User: The target is CENP-V/GFA domain-containing protein.

Target sequence: MTTETYKGSCHCGAVRFEVRTALTPAGRCNCSLCRRKGALMTPMIDVADVKIVSGEESLTLYQFNTRTAKHYFCKHCGIYPFHQTRKAPNLWRANIGCLDGVDPYALEAGVADGASLSVLEDA

Starting nanobody: EVQLLESGGGEVQPGGSLRLSCAASGFTFSTYYMSWYRQAPGKQREWVSVIDNRGTTEYAESVKGRFTISRDNAKNTLYLQMSSLRAEDTAVYYCVRLFLPEPGSTDSGNNYWGQGTLVTVKP

Co-folded model of the target and the binder:
């Protein structure tokens, strides 16, 4: 797959980043968080290919269930630019909808099975 | 100022062992995920291993069972114990402070790389 460098941002512009990544295979996870956010994500990216240009202070972190994955949001506009995966701390994915010059609706999306992960599980 | 200083590289015969060290300063070492990457001549950088702030580790398949990452938070030092070394392990090895945005952080949101230490496994 072709790897390119993309500039990206949240909606309000407070968080700006760059990623070097392929866009395919793109995917959505069906876990309880991902089904609610609806974001189309890149393939896994080594964190060495992720750069925050500005706005780290505007990120907020959310974790659930095993608390292994790290989910980041812009605290001002709520947009989800990227996350650290459960698989390994160096493996990340970026929200394709945040990337300049990319139409996420023009890409074919796969589904990753995460449905067993939920904050709604009985104590 | 963030500093990462690798040491312990050198020449070794196939099947031999080396221990790499990375002395860290200029940041709160115990709160960061730390990683080793390597780059062989003419090849792209490759992830080797990661250790999180709680001591949980992951390894690339090519080194699993042969390399052990560890950290000493009292000495601000990251280690890589390498055993059963092979010719394909020849590379410059880099200590990396991984990108891990935290709410309220004043550090940059980018990976920070050491200068590297050369490991040569003779054919």
């Amino acid at each position: 797959m072709t790897t390119e460098t993309y500039k990206g941002s949240c909606h309000c512009g407070a968080v700006r980043f760059e990623v070097r990544t392929a866009l395919t295979p793109a995917g959505r996870c069906n876990c309880s968080l991902c089904r609610r956010k609806g974001a189309l994500m890149t393939p896994m990216i080594d964190v060495a290919d992720v750069k925050i240009v500005s706005g780290e202070e505007s990120l907020t972190l959310y974790q659930f269930n095993t608390r292994t994955a790290k989910h980041y949001f812009c605290k001002h506009c709520g947009i989800y630019p990227f996350h650290q995966t459960r698989k390994a701390p160096n493996l990340w994915r970026a929200n394709i909808g945040c990337l300049d010059g990319v139409d996420p609706y023009a890409l074919e999306a796969g589904v990753a099975d995460g449905a067993s992960l939920s904050v709604l599980e009985d104590a | 100022e963030v500093q990462l200083l690798e040491s312990g590289g050198g020449e070794v015969q196939p099947g031999g062992s080396l221990r790499l060290s990375c002395a860290a300063s200029g940041f709160t070492f115990s709160t960061y995920y730390m990683s080793w990457y390597r780059q062989a001549p003419g090849k792209q950088r490759e992830w080797v291993s990661v250790i999180d702030n709680r001591g949980t580790t992951e390894y690339a398949e090519s080194v699993k069972g042969r390399f052990t990452i560890s950290r000493d938070n009292a000495k601000n030092t990251l280690y890589l114990q390498m055993s059963s070394l092979r010719a394909e392990d020849t590379a410059v090895y880099y200590c990396v402070r991984l990108f891990l945005p935290e709410p309220g952080s004043t550090d940059s949101g980018n990976n920070y790389w050491g200068q590297g230490t050369l490991v040569t496994v003779k054919p």

Model: All structures here, and all verdicts on whether binding strengthens, weakens or holds, are computed rather than measured.

User: What does L98D/G109T do to the binder?

Model: In CDR3, L98 rests against target V47, and G109 makes a backbone hydrogen bond to target E56. The variant is predicted to destabilize the complex, so the starting design remains the incumbent. No reliable pose emerges. A charge beside valine may be costly, or threonine may restrict a backbone that needs glycine's freedom.

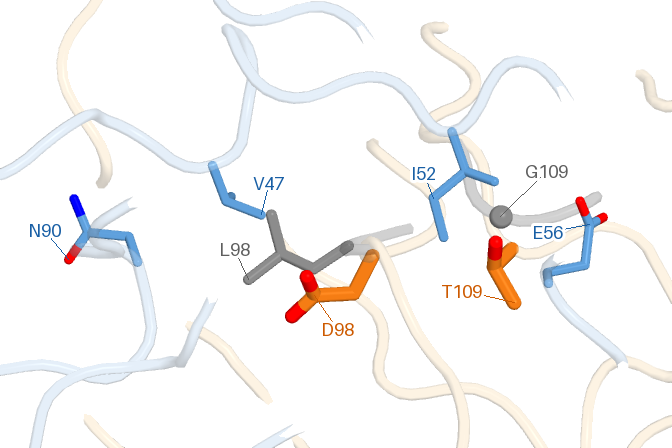
L98D/G109T is shown near target V47, I52, E56 and N90, with old side chains gray, new ones orange and target residues blue. These views use one predicted model apiece and draw its polar contacts as dashes; the discussion ignores those that don't recur across predictions.

User: And L98A/N110S?

Model: L98 touches target V47, while N110, also in CDR3, lies against target K51 and hydrogen-bonds to the target's I52 backbone. This pair is predicted to destabilize the complex and is dropped. Its placement is uncertain, but both side chains shrink and may no longer reach their partners.

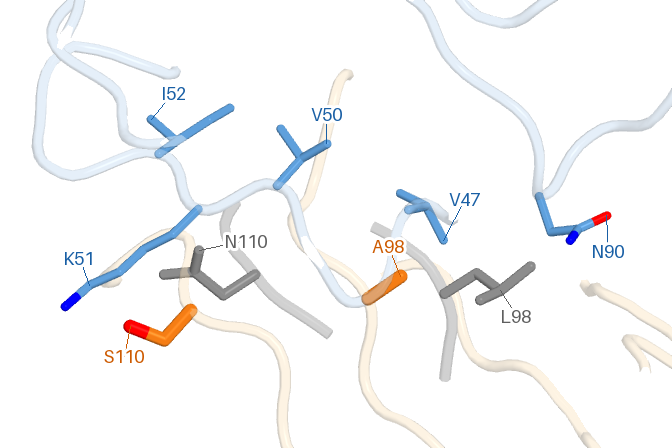
L98A/N110S appears with target V47, V50, K51, I52 and N90.

User: How about Y33Q/E102M?

Model: Y33 in CDR1 leans on target K70 and P89; E102 in CDR3 only grazes target E56, L61 and K70. Predicted stability is essentially unchanged, and the incumbent stays. Q33 just brushes target Q84 and P89, while M102 makes a backbone hydrogen bond to target E56. Either the old side chains contribute little, or a loss and a gain cancel.

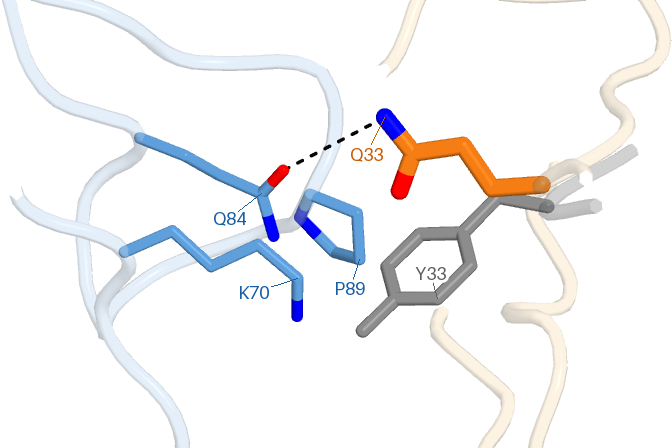
Y33Q is drawn beside target K70, Q84 and P89.

User: What happens with E102D/S108E?

Model: Both CDR3 residues skim target E56, and E102 also lightly touches target L61 and K70. The prediction is a destabilized complex, with no dependable pose. One possibility is that an extra acid in an already acidic loop repels target E56.

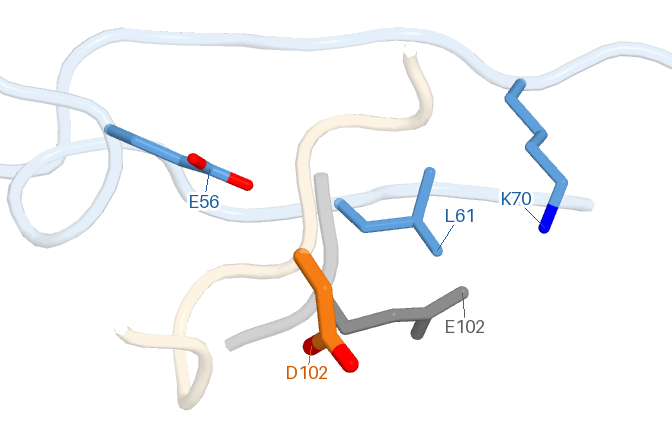
E102D is shown with target E56, L61 and K70.

User: And F99Y/S108T?

Model: F99 in CDR3 sits in a hydrophobic pocket formed by target V47, V50, I52, F82 and W92, while S108 grazes target E56. These edits are predicted to destabilize the complex. The new contacts are unresolved, though the pocket may offer tyrosine's hydroxyl no partner to repay the cost of burial.

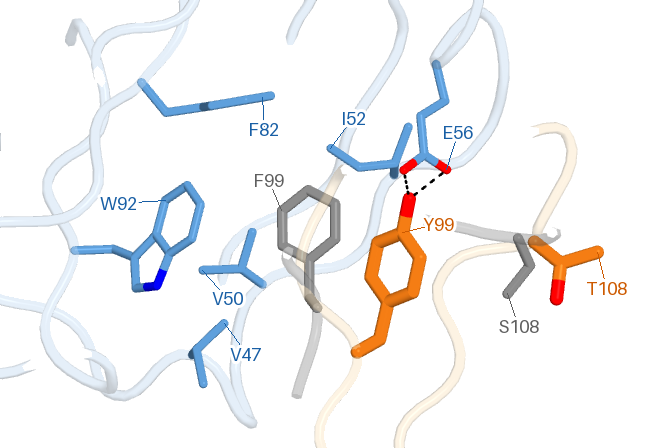
F99Y/S108T appears among target V47, V50, I52, E56, F82 and W92.

User: What about L98T/N110M?

Model: L98 contacts target V47, and N110 meets target K51 and the I52 backbone. Destabilization is predicted, without a trustworthy pose. Threonine offers less nonpolar surface than leucine, and methionine cannot reproduce asparagine's side-chain hydrogen bonding; either could be responsible.

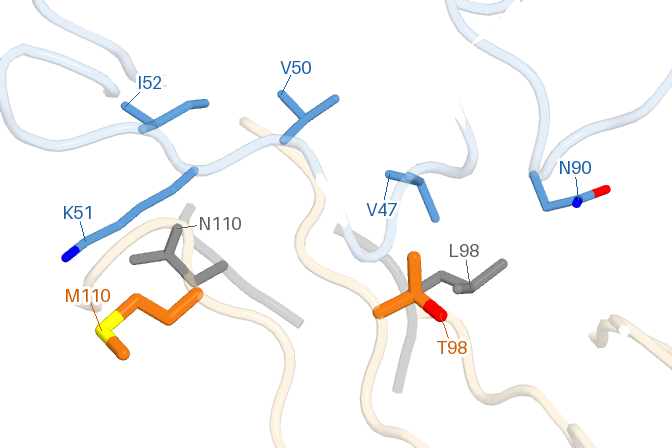
L98T/N110M is drawn with target V47, V50, K51, I52 and N90.

User: How does V50K/P101Q fare?

Model: The binder's V50, in CDR2, touches target P89. P101 in CDR3 nestles against target E56, L59, Y72 and W92, with a backbone hydrogen bond to that tyrosine. The variant is predicted to destabilize the complex and cannot be placed confidently. Long polar side chains plausibly suit these largely nonpolar contacts poorly, and losing proline may loosen the loop.

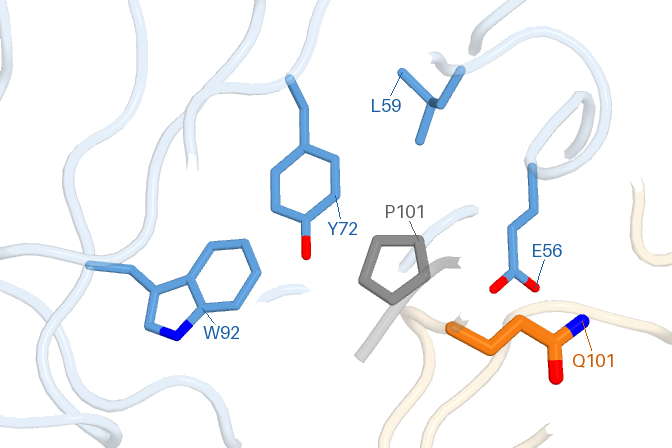
P101Q is shown beside target E56, L59, Y72 and W92.

User: And P101F/S105K?

Model: P101 occupies that patch around target Y72, whereas S105 in CDR3 has no lasting target contact. Together the edits are predicted to destabilize the complex. No convincing pose results, but with both glutamine and phenylalanine appearing in weaker variants by prediction, proline's compact, rigid ring may matter more than hydrophobicity alone.

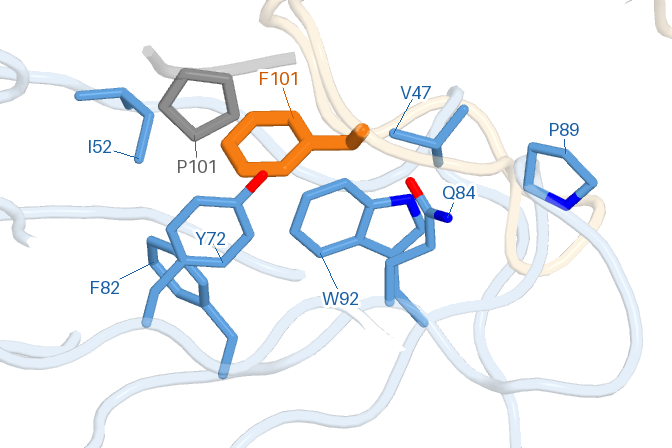
P101F is laid onto the incumbent's pose, near target I52, Y72, F82 and W92.

User: What does E58R/S105D do?

Model: E58 in CDR2 rests on target P89, and S105 has no steady partner. The pair is predicted to destabilize the complex, leaving the starting design as the incumbent. The variant's pose is uncertain, and the old contacts do not explain the result.

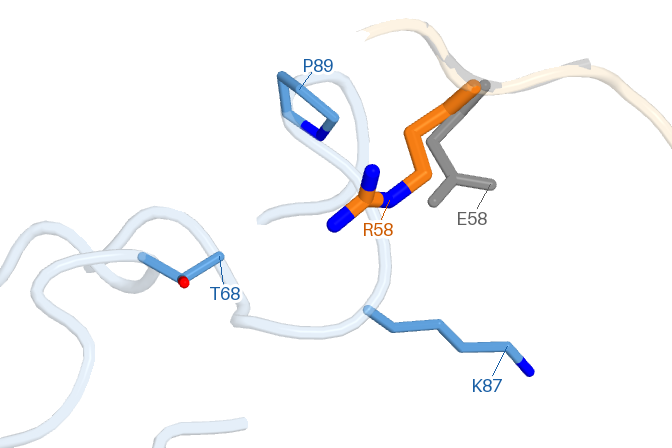
E58R appears with target T68, K87 and P89.

User: What about E58T/F99L?

Model: E58 touches target P89, and F99 fills the target's hydrophobic pocket. This variant is predicted to stabilize the complex greatly and becomes the incumbent. T58 still meets target P89, and L99 keeps target V47, V50, I52 and W92 but not F82. Nearby, the binder's L100 moves from target K70 to I52, L59 and Y72, while P101 loses its packing against target E56 and L59. Leucine may let the loop settle better while keeping the pocket nonpolar, though neither edit is tested alone.

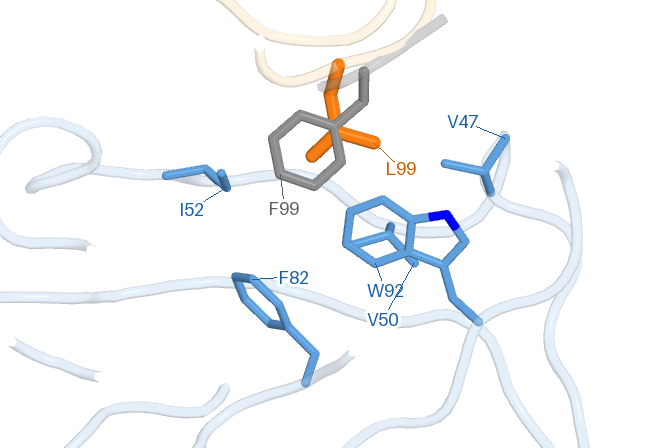
F99L is drawn among target V47, V50, I52, F82 and W92.

User: From there, what does V50H/L99K do?

Model: The binder's V50 lies against target P89, and L99 against target V47, V50, I52 and W92. A large destabilization is predicted, so the incumbent stands. No reliable pose is available, but burying lysine's charge in that pocket is a likely penalty, and histidine may add crowding near target P89.

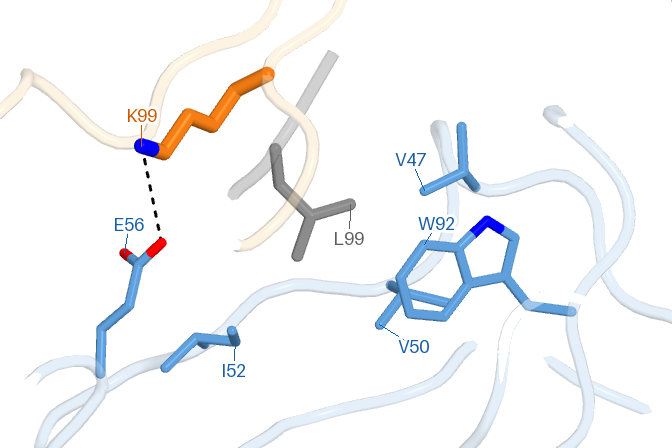
L99K is shown with target V47, V50, I52, E56 and W92.

User: And Y33D/L100Q?

Model: Y33 contacts target K70 and P89; L100 in CDR3 now touches target I52, L59 and Y72. The edits are predicted to stabilize the complex substantially, and both join the incumbent. D33 forms a salt bridge with target K70, hydrogen-bonds to target Q84 and stays against target P89. Q100 only brushes target K70 and Y72. Elsewhere, L98 gains target P89 and N90, P101 gains target I52, and T58 leaves target P89. The new charge pairing, unavailable to the earlier Q33, is a plausible cause, but L100Q's share cannot be separated.

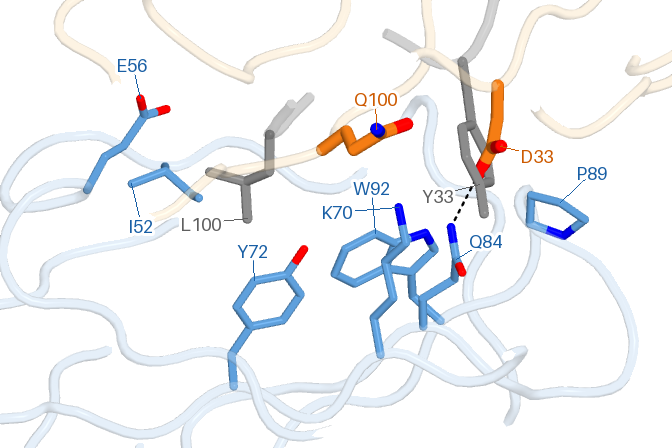
Y33D/L100Q appears near target I52, K70, Y72, Q84 and P89.

User: How about D107E/N111D?

Model: In CDR3, D107 makes only glancing contact with target E56. N111 lies on target V47 and hydrogen-bonds to the target backbone at V47 and V50. The variant is predicted to destabilize the complex severely and is set aside. Its contacts are unresolved, but aspartate lacks the amide donor that asparagine can offer backbone carbonyls, which may explain the loss.

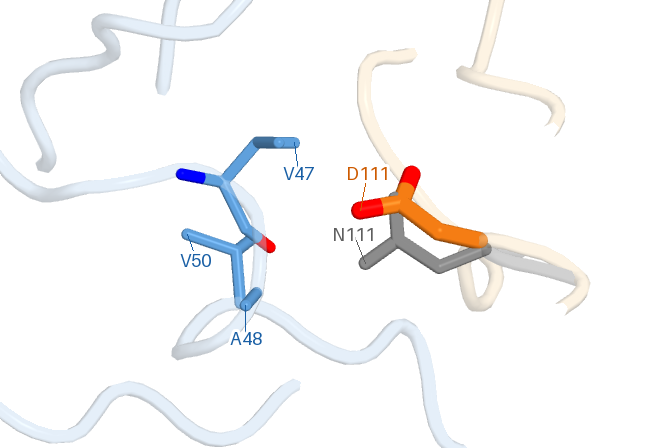
N111D is laid onto the incumbent's pose beside target V47, A48 and V50.

User: And P103S/N111D?

Model: P103 in CDR3 rests on target L61, and N111 holds those backbone bonds. Here too the complex is predicted to be strongly destabilized, with no dependable pose. Suspicion falls on the shared N111D, although it is never isolated, and serine could also relax the loop.

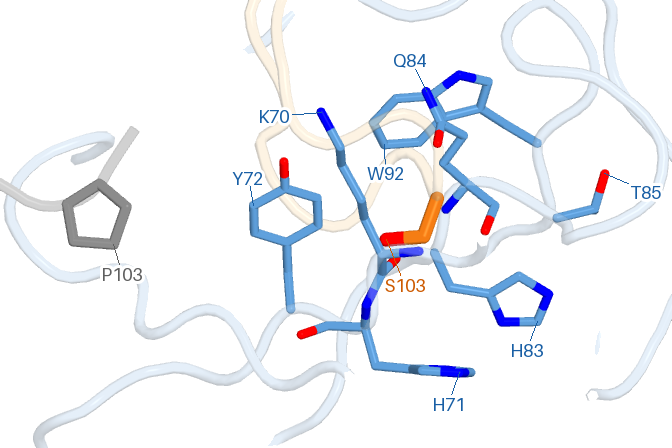
P103S is laid onto the incumbent's pose, with target K70, H71, Y72, Q84 and W92.

User: What happens with P103W/S108Y?

Model: P103 touches target L61, and S108 now hydrogen-bonds to target E56. These edits are predicted to destabilize the complex markedly and are not kept. The binder adopts a different pose, with W103 against target G27, C29, R93 and A112. Y108 meets target C31, S32, L117 and V119, hydrogen-bonding to that serine. The bulky rings may not fit the original site, and their new contacts apparently do not compensate.

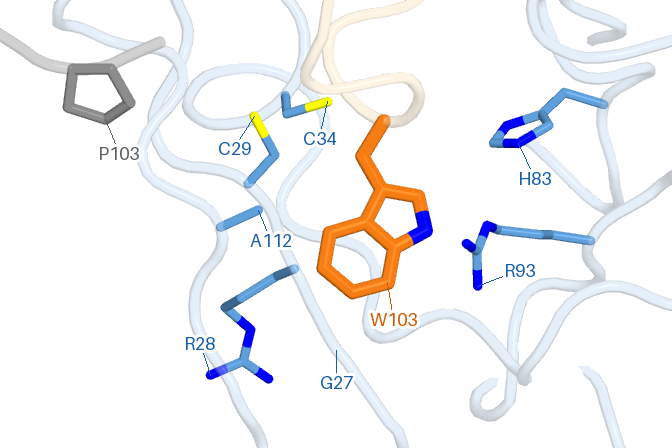
P103W is shown with the old binder laid onto the new pose, near target G27, C29, R93 and A112.

User: Which design comes out best overall?

Model: The one carrying Y33D/E58T/F99L/L100Q. It is predicted to form a far more stable complex than the starting design, with moderate confidence in the modelled interface.

Final sequence: EVQLLESGGGEVQPGGSLRLSCAASGFTFSTYDMSWYRQAPGKQREWVSVIDNRGTTTYAESVKGRFTISRDNAKNTLYLQMSSLRAEDTAVYYCVRLLQPEPGSTDSGNNYWGQGTLVTVKP

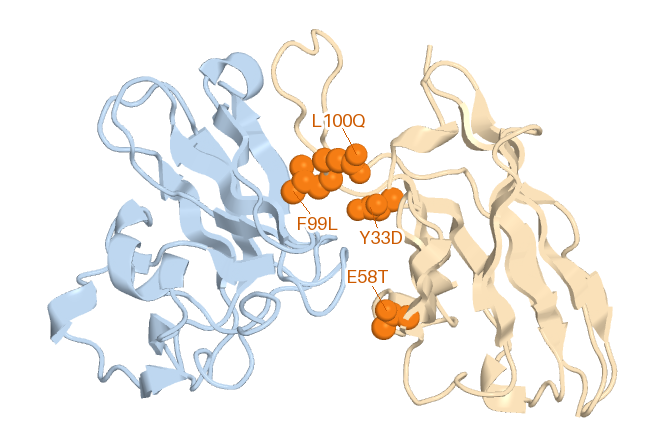
The whole final complex shows the target in pale blue, the binder in pale orange and the side chains of Y33D/E58T/F99L/L100Q as orange spheres.

User: What does this target want from a binder?

Model: The predictions favor an interface carried mainly by CDR3, though paired edits make each preference an inference. Binder position 99 suits a nonpolar side chain, with leucine in the best design, for the pocket around target V47, I52 and W92. Leucine at 98 and prolines at 101 and 103 supply further packing. S108 and G109 hydrogen-bond to target E56, and N110 and N111 to the target backbone, so small residues and neutral amides, respectively, appear suitable.

Outside CDR3, the predictions favor aspartate at 33, facing target K70 and Q84. The binder's V50 rests on target P89, and its unedited framework aromatics Y37, W47 and W113 meet target D46, N90 and A48. Binder positions 58 and 100 accept neutral polar residues that make little contact.

They argue against charge or a hydroxyl at 99, smaller or polar residues at 98, replacing P101, acids at 108 or 111, and large aromatics at 103 and 108 together.